Student: How does a nanobody grip a surface that mixes greasy side chains, exposed backbone and acidic groups? It has to cover the first while replacing the water around the other two. The target here is a ChrR-like cupin domain-containing protein from Pseudomonadota.

The target sequence is: MTVYQFDESNIRWHTIEGFDHLSYFIYEVDEINKGVDLLFKFSANQKIALHRHKANYRTLVVQGELRIYRPNGELKEIRPVGSYVATDAGGEPHTEGGGDQDVVVFFSNRNVADVIYEILDDDLQPIATFGLPEFKALLKAQST

The starting nanobody is: EVQLVESGGGLVQAGGSLRLSCVASGIILEDRLLAWYRQPPGNERDWVATIYLERRIYADSVKGRFTVSRDNAKNTLYLQMNSLEPEDTATYYCWDFQTDIWGQGTLVTVSS

Tutor: All the structures and binding effects here are computed, not measured. Numbering runs sequentially along each chain, rather than by an antibody scheme. Each step makes substitutions in the nanobody and is compared with the working design, the best so far.

Student: Is there any binding penalty from Tyr52→Asp + Arg55→Lys?

Tutor: Yes, a large predicted one, with no reliable pose. In the binder's CDR2, Tyr52 rests against target Phe130, while Arg55 forms salt bridges with target Asp114 and Glu134 and a hydrogen bond to Thr129. Either loss could be responsible.

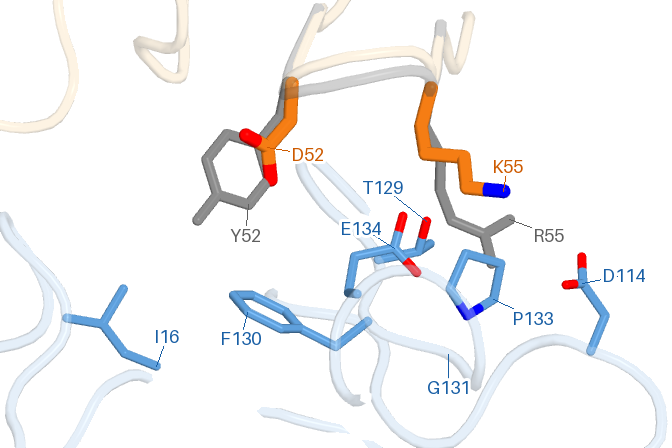
Tyr52→Asp + Arg55→Lys laid onto the earlier pose near Asp114, Phe130 and Glu134, with old side chains gray, new ones orange and target residues blue. Each close-up shows one of several predicted models, with close polar atoms joined by dashes; the text goes by what most predictions agree on, which may be fewer bonds.

Student: How does Thr50→Val + Tyr52→His compare with the working design?

Tutor: It probably underperforms badly, and the model cannot place it with confidence. Thr50, in CDR2, touches target Ile127 and hydrogen-bonds to its backbone. Valine lacks the hydroxyl for that, and histidine offers target Phe130 a smaller, more polar ring. The two effects cannot be separated.

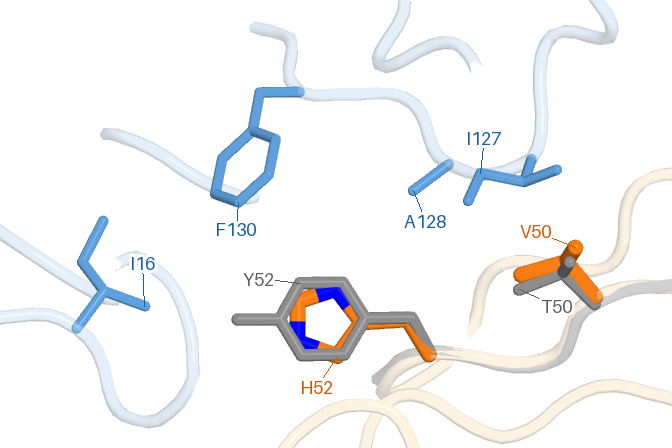
Thr50→Val + Tyr52→His laid onto the earlier pose, beside target Ile127 and Phe130.

Student: Is Phe97→Asp favourable for binding?

Tutor: No, it is predicted to be very unfavourable, leaving no credible complex. Phe97, in CDR3, covers Gly18 and Phe19 of a target loop. Aspartate presumably covers them poorly, and it brings negative charge towards target Glu17.

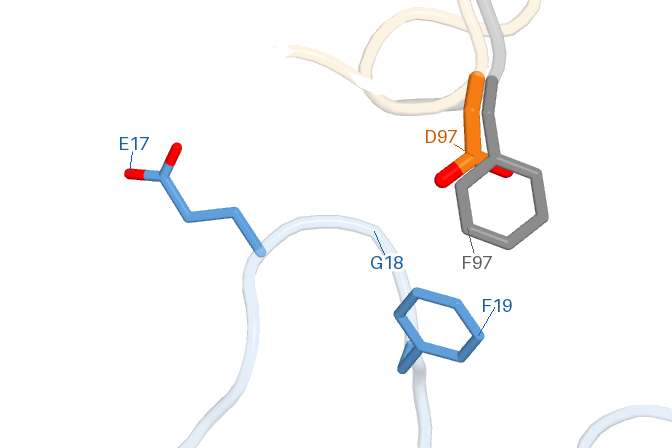
Phe97→Asp laid onto the earlier pose, beside target Glu17, Gly18 and Phe19.

Student: What does Leu53→Ile do to the bound state?

Tutor: The modelled complex is destabilised. Leu53, in CDR2, lies against Glu134 in a target helix, whereas isoleucine only grazes it. Binder Gln98 also loses touch with target Gly18. Branching closer to the backbone may leave isoleucine the wrong shape here.

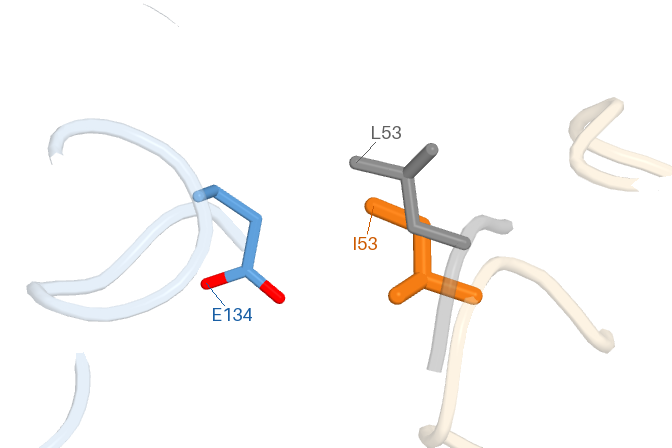
Leu53→Ile beside target Glu134.

Student: Does Arg55→Lys alone carry a penalty?

Tutor: Yes, a heavy one is predicted, with no dependable pose. Lysine keeps the charge, but its single amino group probably cannot span target Asp114, Glu134 and Thr129 as arginine's broad guanidinium does. This could account for the first step by itself, so Asp52 remains unjudged.

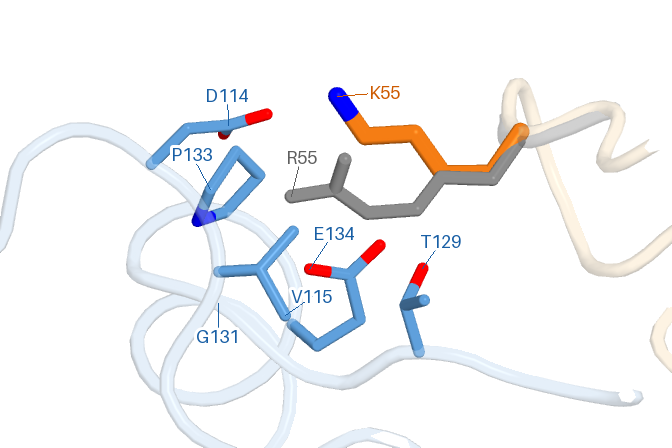
Arg55→Lys laid onto the earlier pose, among target Asp114, Thr129 and Glu134.

Student: How does Tyr52→Trp measure up?

Tutor: It probably outperforms the working design, and is carried forward. Tyrosine contacts only Phe130 on the target, while tryptophan also reaches Phe19 and Glu134. The larger ring seems to tie separate parts of the site together. Binder Gln98 also gains a hydrogen bond to target Glu17.

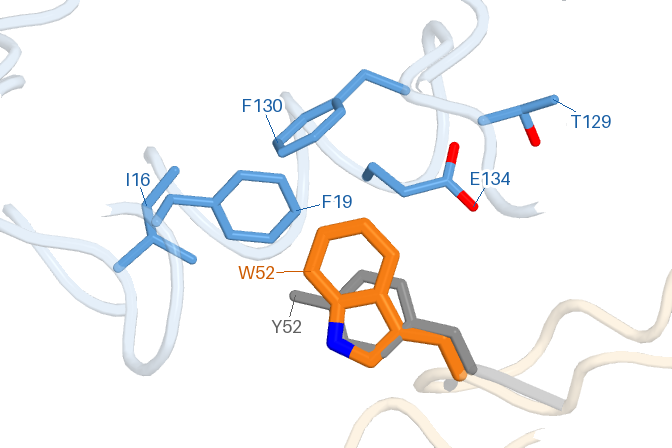
Tyr52→Trp among target Phe19, Phe130 and Glu134.

Student: Would Leu33→Ser be a favourable change?

Tutor: No, the prediction is strongly unfavourable, and the pose becomes uncertain. Leu33, in CDR1, nestles against target Phe19 and Ala128. Small, polar serine would likely leave a gap on that nonpolar patch.

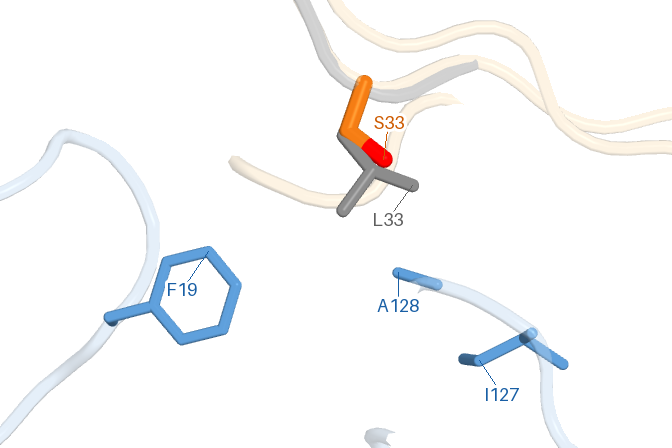
Leu33→Ser laid onto the earlier pose, beside target Phe19 and Ala128.

Student: How would you characterise the impact of Gln98→Leu?

Tutor: The predicted bound state is essentially unaltered, so Gln98 stays. At this CDR3 position, leucine still touches target Glu17 but gives up the hydrogen bond to it and the contact with Gly18. Those interactions apparently add little net benefit.

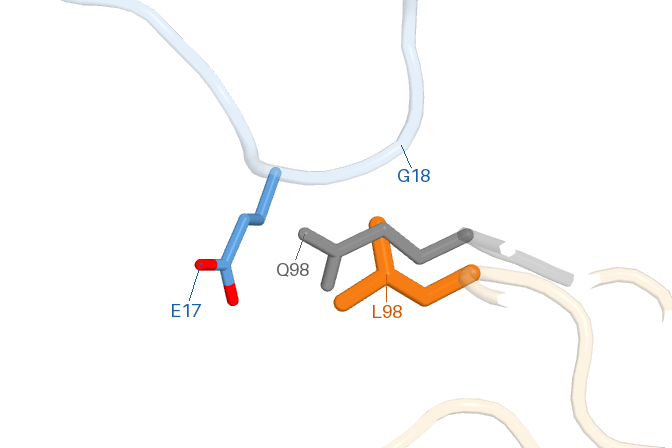
Gln98→Leu beside target Glu17 and Gly18.

Student: Any binding cost to Phe97→Pro?

Tutor: Yes, a large computed cost, with no convincing pose. Proline probably cannot reach across target Gly18 and Phe19 as phenylalanine does, and its constrained backbone may distort CDR3.

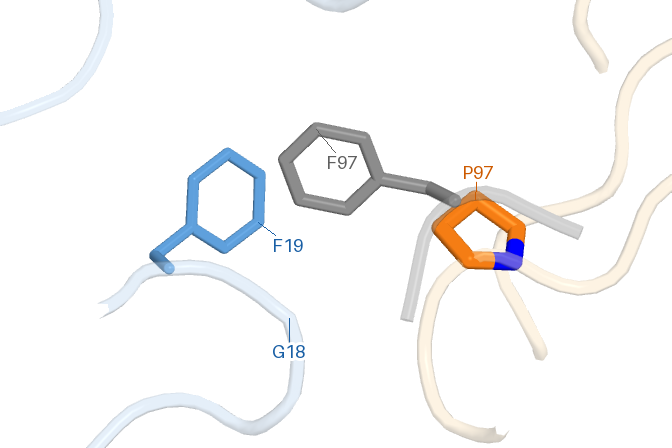
Phe97→Pro beside target Gly18 and Phe19.

Student: Evaluate Leu33→Asp + Ile57→Leu against the working design.

Tutor: It probably falls far short, and no trustworthy complex emerges. Aspartate would put a charge against target Phe19 and Ala128, while Ile57, in CDR2, normally touches target Ile127 and Ala128. The serine result makes position 33 the likelier cause, though this pair cannot prove it.

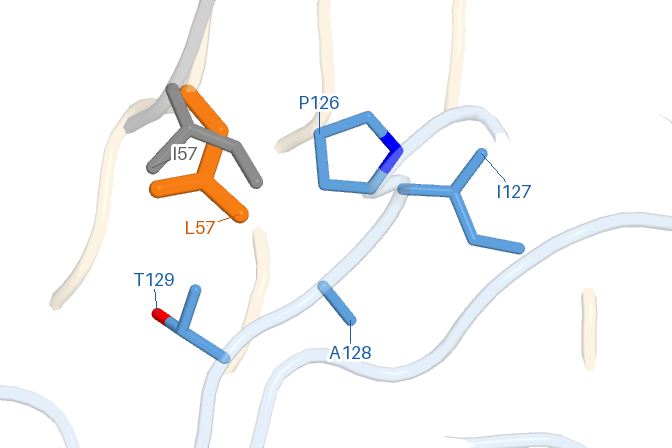
Ile57→Leu laid onto the earlier pose, beside target Ile127 and Ala128.

Student: Could you say whether Gln98→Ser is favourable?

Tutor: Yes, it is predicted to be favourable, and it joins the working design. Serine touches target Glu17 without glutamine's hydrogen bond or its Gly18 contact. Meanwhile binder Arg32, in CDR1, gains a salt bridge to Glu17. A small side chain may leave room for that pairing, which does not appear with leucine.

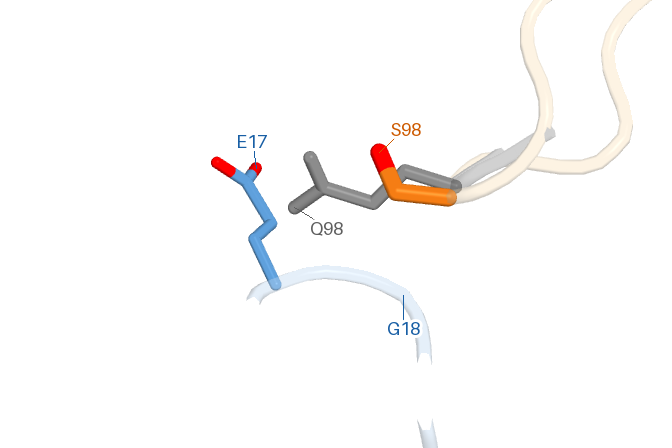
Gln98→Ser beside target Glu17 and Gly18.

Student: How does Leu33→Phe affect the bound state?

Tutor: It is destabilised in the model. Phenylalanine keeps target Phe19 and Ala128 and adds Ile127, while binder Trp52 gains target Ala128 and loses Glu134. The contacts don't clearly explain the decline, though the ring may crowd a space that suits leucine.

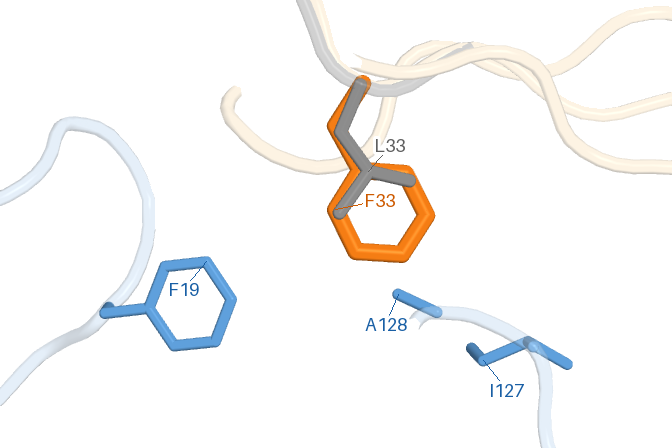
Leu33→Phe among target Phe19, Ile127 and Ala128.

Student: Any penalty from Ile57→Leu by itself?

Tutor: None is predicted, and no bonus either, so it is not adopted at this step. Leucine keeps target Ala128 but lets go of Ile127, and binder Trp52 loses target Glu134. That tolerance points further to Asp33 as the trouble in the earlier pair.

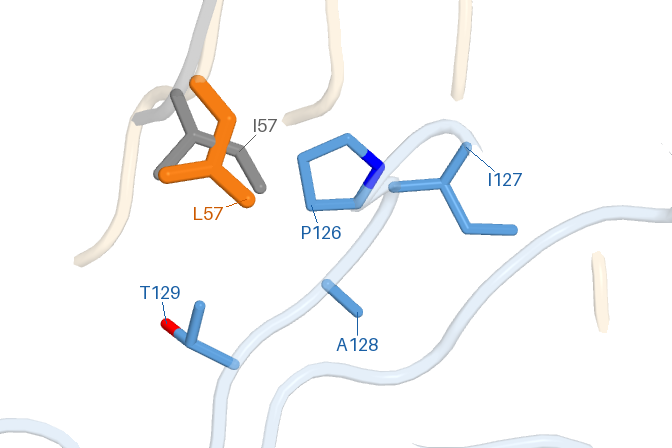
Ile57→Leu beside target Ile127 and Ala128.

Student: How does Ile57→Leu + Phe97→Arg compare?

Tutor: It probably outperforms the working design, and both substitutions are kept. Leu57 again touches only target Ala128. Arg97 preserves phenylalanine's contacts with target Gly18 and Phe19 and adds a hydrogen bond to the Gly18 backbone, while binder Ser98 gains one to target Glu17. Since Leu57 alone is neutral, arginine is the likely source of the gain, its long chain covering the loop as its tip donates a bond.

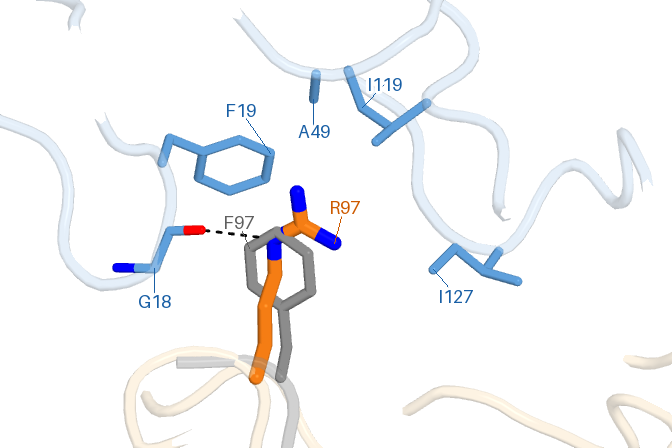
Phe97→Arg beside target Gly18 and Phe19.

Student: Is Arg55→Asn favourable?

Tutor: It is predicted to be neutral, so arginine stays. The salt bridges to target Asp114 and Glu134 go, but asparagine hydrogen-bonds to Glu134 and to both the side chain and backbone of Thr129. Binder Glu54 also gains contact with target Pro133.

Student: Why would asparagine manage where lysine doesn't?

Tutor: Perhaps a flat group making several hydrogen bonds matters more than charge, though the two are compared in different working designs.

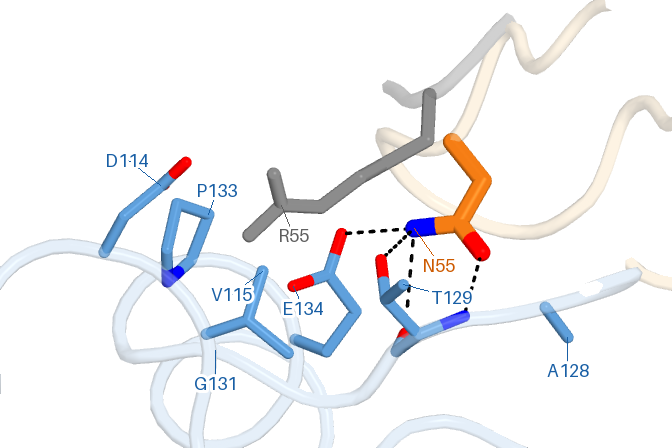
Arg55→Asn among target Asp114, Thr129 and Glu134.

Student: What is the impact of Thr50→Met on the complex?

Tutor: The modelled bound state is severely destabilised, with no well-supported pose. Methionine cannot replace threonine's hydrogen bond to the backbone of target Ile127, and it may be too long for the space. Valine also lacks that hydroxyl, but its effect is not isolated.

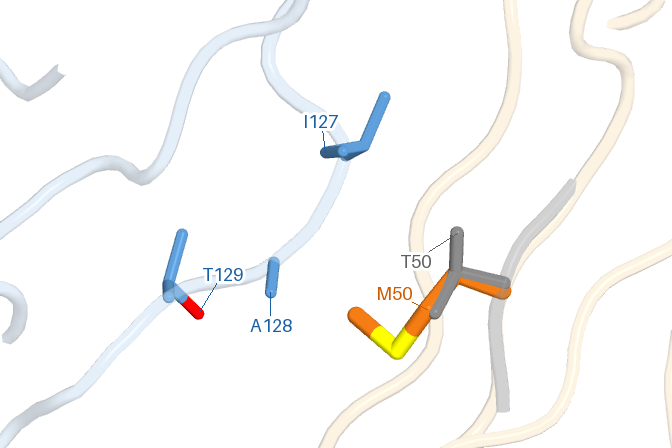
Thr50→Met laid onto the earlier pose, beside target Ile127, Ala128 and Thr129.

Student: Does Leu57→Gln bring a binding penalty?

Tutor: Neither a penalty nor a bonus is expected, so leucine remains. Glutamine keeps target Ala128 and adds hydrogen bonds to the Pro126 backbone and to Thr129's backbone and side chain. Binder Arg55, though, trades its own hydrogen bond to Thr129 for simple contact. That exchange, plus the cost of shedding water, may cancel the gain.

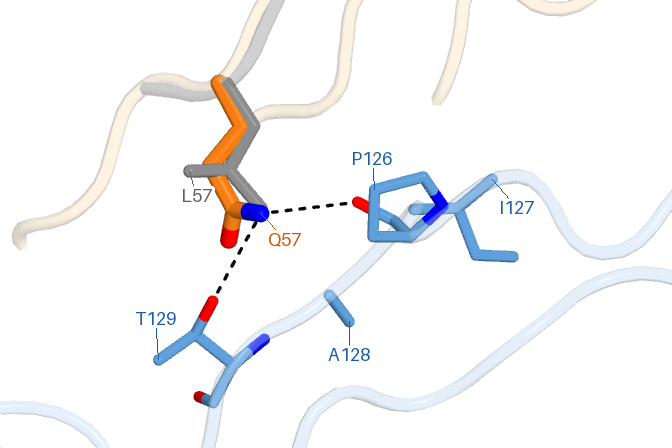
Leu57→Gln beside target Pro126, Ala128 and Thr129.

Student: How does Arg97→Leu fare against the working design?

Tutor: It probably underperforms, so Arg97 is retained. Leucine still lies against target Gly18 and Phe19 but cannot hydrogen-bond to the Gly18 backbone. This supports the idea that arginine's polar tip adds something beyond coverage.

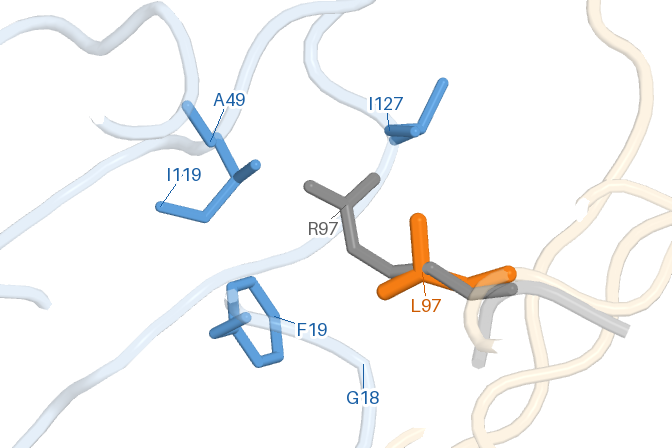
Arg97→Leu beside target Gly18 and Phe19.

Student: Which design is best overall?

Tutor: The one carrying Tyr52→Trp + Ile57→Leu + Phe97→Arg + Gln98→Ser. It is predicted to bind far better than the start, with a confidently modelled interface.

Its sequence is: EVQLVESGGGLVQAGGSLRLSCVASGIILEDRLLAWYRQPPGNERDWVATIWLERRLYADSVKGRFTVSRDNAKNTLYLQMNSLEPEDTATYYCWDRSTDIWGQGTLVTVSS

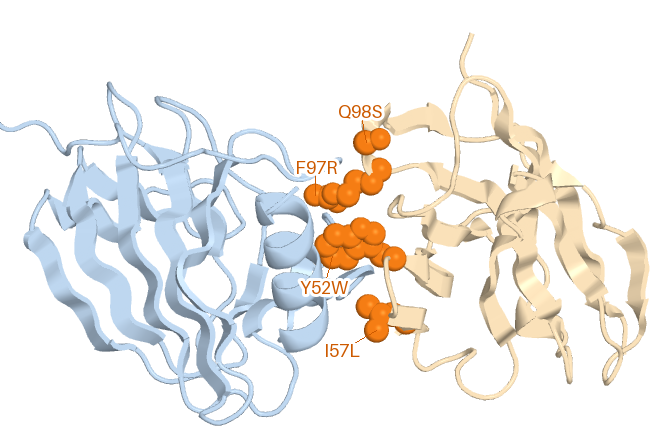
The whole final complex, with the target pale blue, the binder pale orange and side chains that differ from the start as orange spheres.

Student: So what does this target want from a binder?

Tutor: The predictions favour a fitted nonpolar centre with well-placed hydrogen bonds. On the binder, that means leucine at 33 against target Phe19 and Ala128, tryptophan at 52 spanning Phe19 and Phe130, and threonine at 50 bonding to the Ile127 backbone. Binder Trp47 and Trp95 also touch target Ile127, though neither is varied here.

At the target's Glu17 to Phe19 loop, they favour arginine at binder position 97 and a small serine at 98, with Arg32 pairing with Glu17. Near target Glu134, they favour leucine at binder position 53 and arginine or asparagine at 55. Position 57 is forgiving, accepting isoleucine, leucine or glutamine.

They argue against small polar or bulky aromatic residues at 33, methionine at 50, and aspartate, proline or leucine in place of Arg97. Even the conservative-looking isoleucine at 53 and lysine at 55 are predicted to weaken binding, so shape and hydrogen-bond geometry appear to count for more than chemical class.